The starting design is a 73-residue helical minibinder set against flavoredoxin from Thermosediminibacteraceae. It meets the target mainly through its third helix and the loop that follows, with help from the first helix.

Target sequence: MYKNVSIEDVAGKLVEQLKKGAFLTVKSGDRVNTMTIAWGTLGYMWQKYVFMAMVRQSRYTFELMENAASFTVSLPLKGQLKEALSFCGTKSGRDVDKFEECGLSLLPAEKVETPVIDGCDLYLECKIIYKSPMHPEQLHEQTKRLFYGNDDYHVLYFGEIVAARMKEEA

Starting binder sequence: NAAEDYYNMSSKERKKERKKILKRVREAGEEGDEEKLEEIFREANELAEVDMEATEEFQAMLQLILEYLDSLQ

Modelled complex:
């Protein structure tokens, strides 16, 4: 059973788990895809709690995000789903059905059209309210060399968190 | 590609690969080889994206590379 939670009450768990992997899910038309993310920011902007997701332009998810109104972030907080997180970090949804390959199930979100990944403990439902490509000339030179040597830059998607739901302990 | 090959390794094989990478980090760091350190960083970072069971080990390795690079400033 899941209940609505305050971002301030879960912020620490969210950031700690993000470094260990989370599922970024997006829907565009009838197509749904998920990929593993380990970077992002949680903040307060435009009088809203915002999650900023980063997606490399080479990923299939980027193609869907460009036409999407929303995304979700699904966080397994108890060390589960590590194999699925590894798989979704490597395989392209362009070439395989990640949900079938990993045995992942989708659940309807509460406030957005994009579903969430069943089996996680914390869900963020995000409405995209701003997006921006990275501008390579604005990167510190060492950051560019360490993270963008292949010129595969991220696009930044700022999502208003319209719902945050956490699994209740029985 | 290298990340996909690594992902397809067994857990034992992946651990052996991480040990090899760490050895390369220390050698390049002791030699002060900035270009090699940055190359290894990019390689380790790609592998980290596909192995969430070893996240803490990769984070420690990447941080060690950054410390070596900082010492060359």
């Amino acid at each position: 059973m899941y209940k609505n939670v305050s971002i301030e009450d879960v912020a620490g768990k969210l950031v700690e788990q993000l470094k260990k992997g989370a599922f970024l899910t997006v829907k565009s038309g009838d197509r749904v895809n998920t990929m593993t993310i380990a970077w992002g920011t949680l903040g307060y902007m435009w009088q809203k709690y915002v999650f900023m997701a980063m997606v490399r332009q080479s990923r299939y998810t980027f193609e869907l995000m460009e036409n999407a109104a929303s995304f979700t972030v699904s966080l397994p907080l108890k060390g589960q789903l590590k194999e699925a997180l590894s798989f979704c970090g490597t395989k392209s949804g362009r070439d395989v059905d990640k949900f079938e390959e990993c045995g992942l199930s989708l659940l309807p979100a509460e406030k957005v059209e994009t579903p969430v990944i069943d089996g996680c403990d914390l869900y963020l439902e995000c409405k995209i309210i701003y997006k921006s490509p990275m501008h390579p000339e604005q990167l510190h030179e060492q950051t560019k060399r360490l993270f963008y040597g292949n010129d595969d830059y991220h696009v930044l998607y700022f999502g208003e968190i319209v719902a945050a739901r956490m699994k209740e302990e029985a | 590609n290298a990340a996909e090959d690594y992902y397809n390794m067994s857990s034992k094989e992946r651990k052996k690969e991480r040990k090899k990478i760490l050895k390369r980090v220390r050698e390049a760091g002791e030699e002060g080889d900035e270009e090699k350190l940055e190359e290894i960083f990019r390689e380790a970072n790609e592998l980290a994206e596909v192995d969430m069971e070893a996240t803490e080990e990769f984070q420690a390795m990447l941080q060690l590379i950054l410390e070596y690079l900082d010492s060359l400033q």

On one side of the site, binder E38, F41 and R42 gather around target L146, while E34 and E38 form salt bridges with target R145. On the other, binder Y7, V50, M52 and E53 lie along the target stretch from K82 to T90, and binder E4 pairs with target K91. All structures and outcomes here are computed predictions, judged at the interface, rather than measurements.

## Candidate 1: M52F

Binder M52, in the loop, rests on target L85 and makes a backbone hydrogen bond to S86. M52F is predicted to make the design bind better, and this becomes the reference. The phenylalanine keeps both interactions and also reaches target K20, G21 and T36, although the binder's E4 salt bridge is lost. The broad ring probably fills space that methionine leaves open.

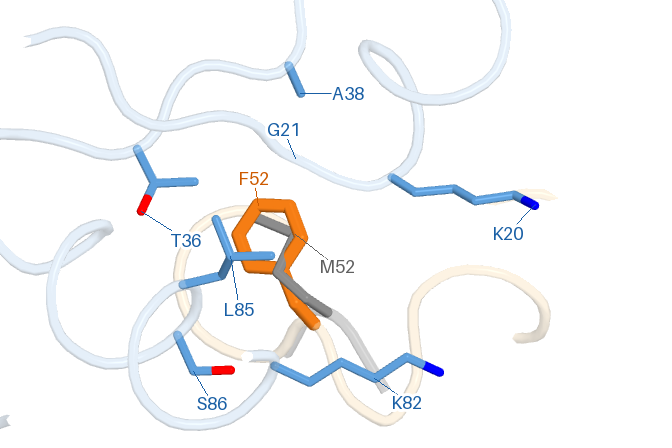
M52F, with the old side chain in gray, the new one in orange, and target residues including K20, G21, T36, L85 and S86 in blue. Each close-up shows one of several predicted models, with close polar atoms joined by dashes; only those that persist from model to model count as bonds in the text.

## Candidate 2: E49M

Binder E49, on the third helix, forms a salt bridge with target R56. The binding outlook for E49M is likely neutral, so the reference stands. Methionine lies against target T36, I37 and A38, and binder T55 now touches target K20. The new packing seems only to repay the lost charge pair.

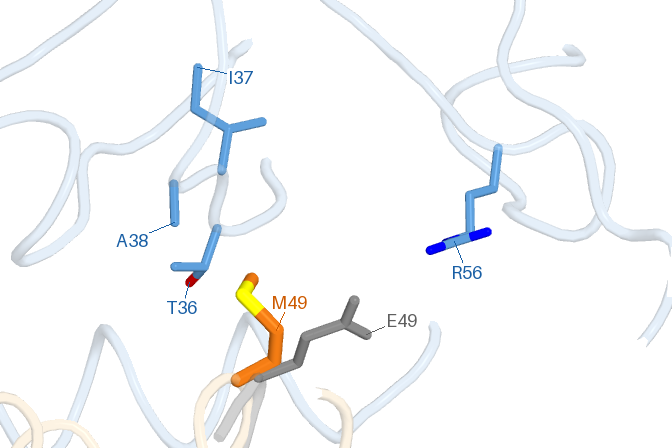
E49M beside target T36, I37, A38 and R56.

## Candidate 3: E49F

Here an aromatic ring replaces the same partner of target R56. Once E49F is made, the predicted interaction is preserved at about the reference level, and the change is not kept. The ring meets target A38 and W39, and binder E4 regains target K91. Again, nonpolar contact appears to trade evenly for the bridge to R56.

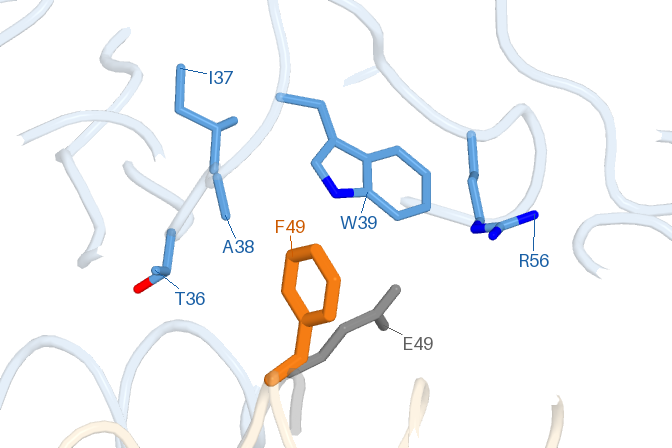
E49F with target T36, I37, A38, W39 and R56.

## Candidate 4: D51N

Binder D51, in the loop, only grazes target S86. D51N comes out as probably looser than the reference in the prediction, and is dropped. Asparagine grazes S86 just as lightly; elsewhere, binder E4 gains its salt bridge and E34 loses its own. The local contacts do not explain the decline, though aspartate may help shape the loop.

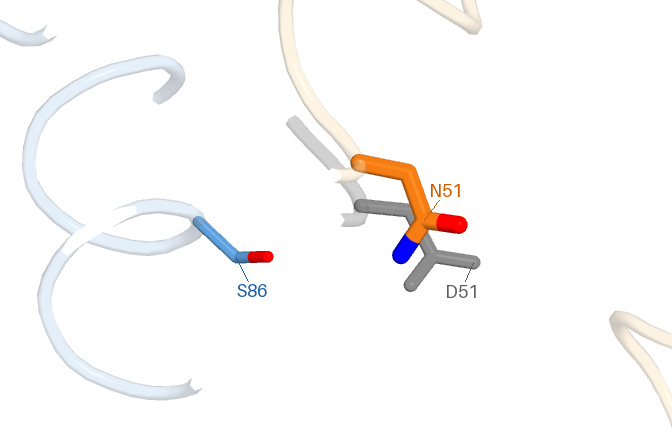
D51N next to target S86.

## Candidate 5: E49W

E49W puts the largest side chain in place of the glutamate that pairs with target R56. The design is predicted to bind essentially no differently, so E49 stays. Tryptophan settles against target I37, A38 and W39. This patch evidently has room for bulk, yet none of the hydrophobic replacements outdoes the salt bridge.

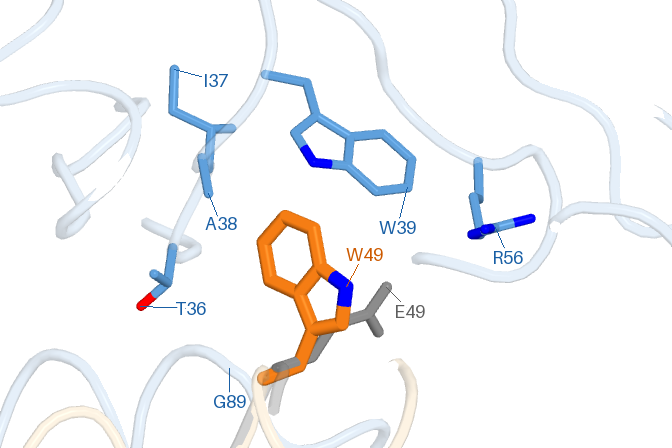
E49W among target residues including I37, A38, W39 and R56.

## Candidate 6: L69Y

Binder L69, on the fourth helix, leans on target L146. For L69Y the computed binding outlook is negative, and leucine is retained. Tyrosine still touches L146, adds target Q142 and hydrogen bonds to R145, while binder R42 reaches target G149. These gains do not account for the result; perhaps accommodating a larger, partly polar ring costs more than they return.

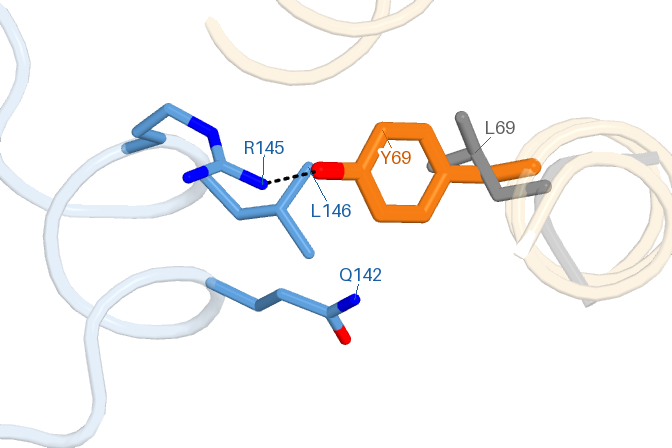
L69Y with target Q142, R145 and L146.

## Candidate 7: F52L

Binder F52 spans target K20, G21, T36 and L85, with its backbone bonded to S86. Once F52L is made, the modelled interaction is severely undermined, and the reference holds. Leucine touches only L85 and S86 and loses the hydrogen bond, while binder Y7 slips off target T90. Hydrophobicity alone seems insufficient without the ring's reach.

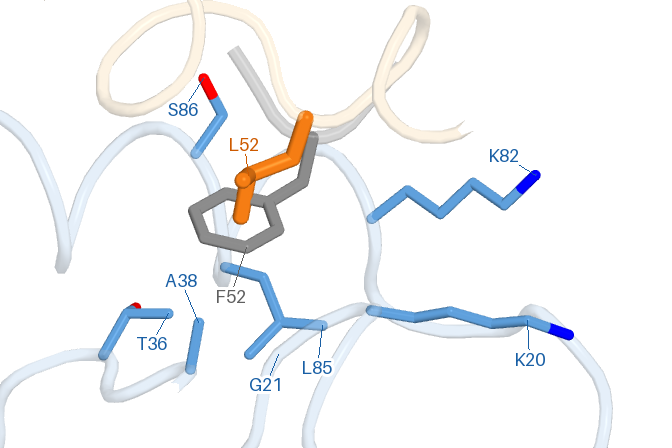
F52L amid target residues including K20, G21, T36, L85 and S86.

## Candidate 8: Y7V

Binder Y7, on the first helix, lies across target S86, F87 and T90. Y7V is expected to bind far more loosely than the reference and is set aside. Valine finds no lasting contact. Binder F52 gains target A38, but binder E53 comes near the like-charged target E83, and the E34 bridge disappears. Most likely, valine is too short to cover the surface that tyrosine does.

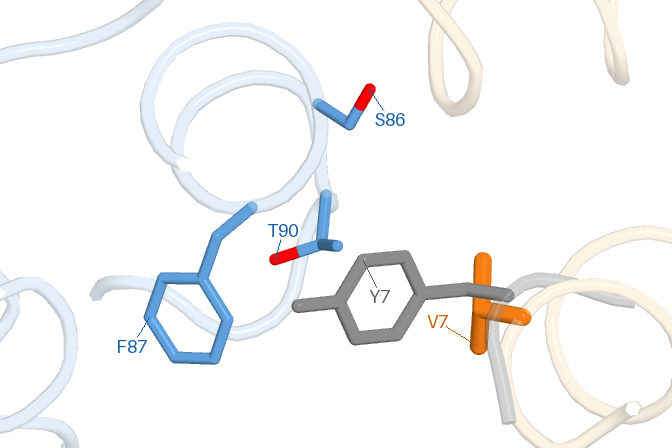
Y7V opposite target S86, F87 and T90.

## Candidate 9: E34D

Binder E34 pairs with target R145, and E34D keeps the charge while shortening the side chain by one carbon. The change makes predicted binding much worse and is not carried forward. Aspartate has no stable contact with the target, presumably because it falls short of R145. The right charge does little if it cannot reach its partner.

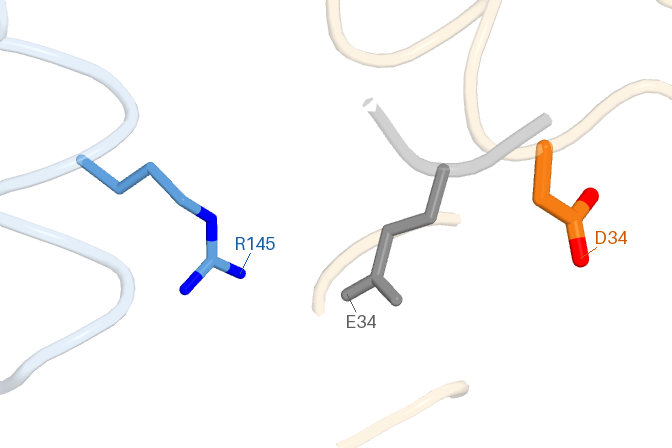
E34D and target R145.

## Candidate 10: D51E

D51E lengthens the binder loop aspartate that brushes target S86. Its predicted binding outlook is strongly negative, so D51 remains. Glutamate holds no steady contact; binder E34 loses target R145 and binder E53 leaves target K82, although binder E4 and T55 pick up target K91 and K20. Since asparagine also fares worse, both the length and the charge of aspartate may matter for positioning the loop.

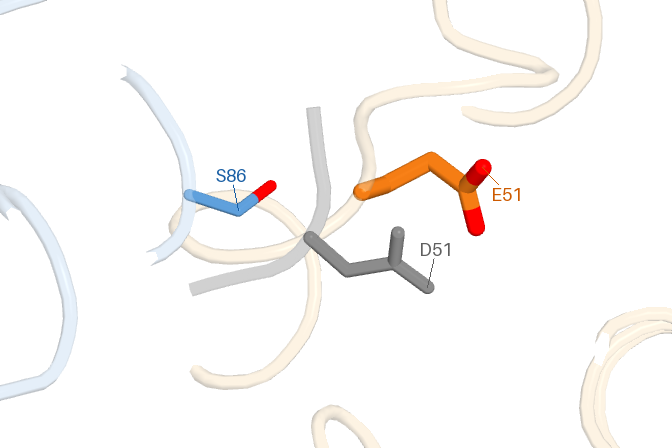
D51E near target S86.

## Candidate 11: F52V

F52V puts a small, branched side chain where the binder's ring meets target K20, G21, T36 and L85. With it, the computed interaction is greatly weakened, and phenylalanine stays. Valine sits on target K82, L85 and S86 and keeps the backbone hydrogen bond. Methionine, leucine and valine all miss K20, G21 and T36, which points to that reach as phenylalanine's advantage.

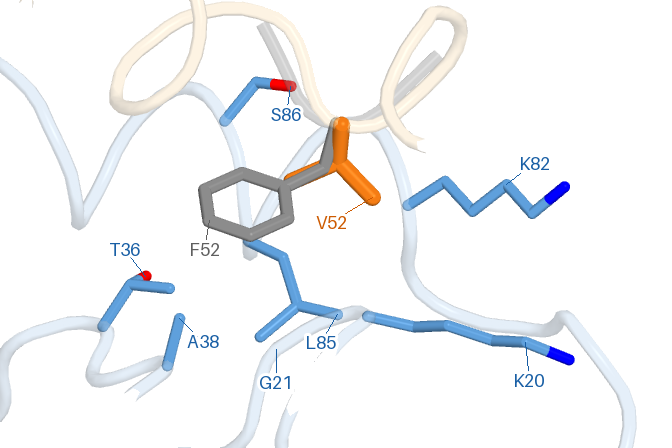
F52V with target residues including K20, G21, T36, K82, L85 and S86.

## Candidate 12: R26N

Binder R26, on the second helix, has no persistent contact with the target. R26N is probably indistinguishable from the reference in predicted binding, and is not adopted. Asparagine makes no lasting contact either, consistent with a position outside the interface.

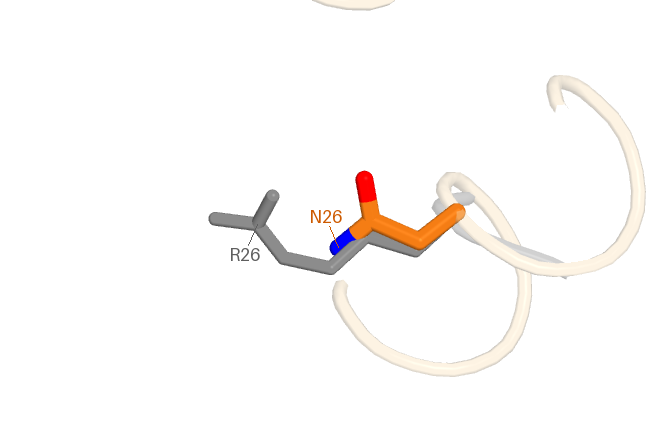
R26N, with no target residue near enough to be drawn.

## Candidate 13: R42F

Binder R42, on the third helix, rests on target L146 and hydrogen bonds to the backbone of R145. R42F is predicted to improve binding, and it joins M52F in the new reference. The ring gives up that hydrogen bond but lies along target L146, F147, Y148, G149 and N150, and this wider packing probably drives the gain. Binder E38 adds a hydrogen bond to target Q142. The bridge from binder E34 to R145 is lost, so it is not indispensable, and its loss may not fully explain the E34D result.

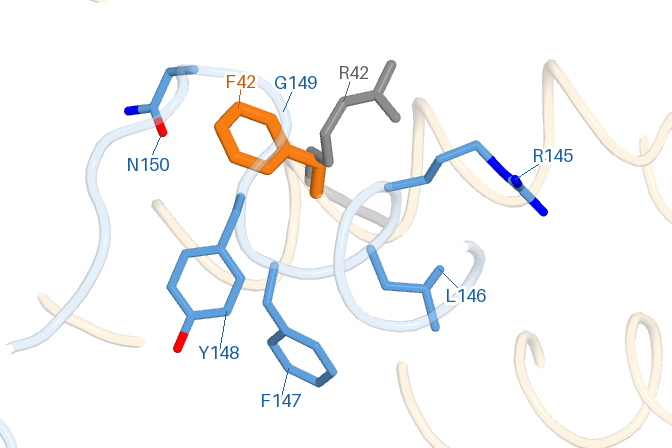
R42F along target R145, L146, F147, Y148, G149 and N150.

## Candidate 14: V50A

Binder V50, at the end of the third helix, sits against target T90. The modelled binding outlook for V50A is negative relative to the new reference, so valine is kept. Alanine merely skims target S86 and T90, while binder E4 and Y7 gain contact with target K91. Trimming the side chain likely leaves a gap that those contacts cannot offset.

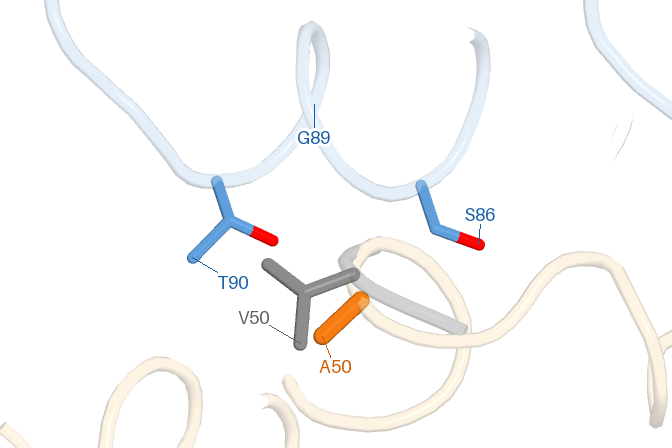
V50A beside target S86, G89 and T90.

## Candidate 15: E17K

Binder E17, on the second helix, makes no regular contact with the target. Once E17K reverses its charge, the predicted interaction is about the same, and the reference is unchanged. Lysine does not engage the target either, which probably explains the indifference.

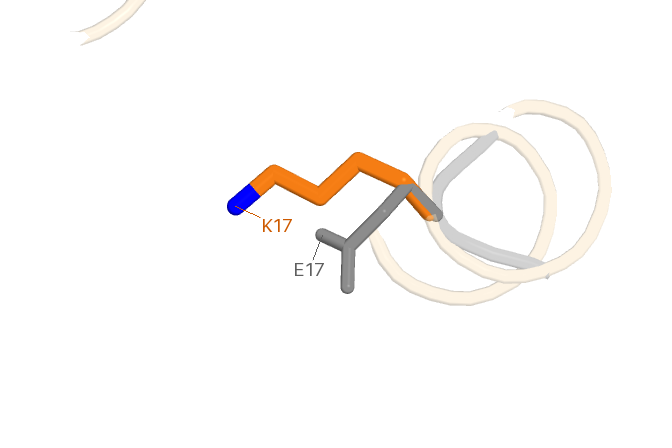
E17K, with no target residue close enough to show.

## The final design

The best design is candidate 13, carrying M52F/R42F. It is predicted to bind far better than the start, and its interface is modelled with confidence.

Final binder sequence: NAAEDYYNMSSKERKKERKKILKRVREAGEEGDEEKLEEIFFEANELAEVDFEATEEFQAMLQLILEYLDSLQ

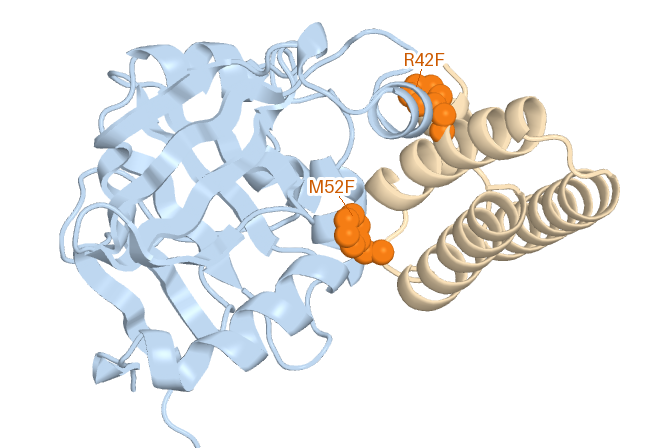
The final complex, with the target in pale blue, the binder in pale orange and the M52F/R42F side chains as orange spheres.

## What this target wants

The predictions favor aromatic side chains on both sides of the site. Binder F52 reaches from target L85 to K20, G21 and T36, while binder Y7 covers target S86, F87 and T90, supported by binder V50. Across the interface, binder F41 and F42 cover target L146 and F147, with F42 extending to N150.

Among polar positions, the favored design has binder E38 paired with target R145 and Q142, and keeps glutamate at 34 and aspartate at 51, though direct contacts only partly explain those preferences. Binder position 49 does about equally well with glutamate or a large hydrophobic residue, and the changes tried at 17 and 26 make little difference.

The predictions argue against smaller side chains at binder positions 7, 50 and 52, against tyrosine at 69, and against assuming that conservative swaps at 34 or 51 are harmless.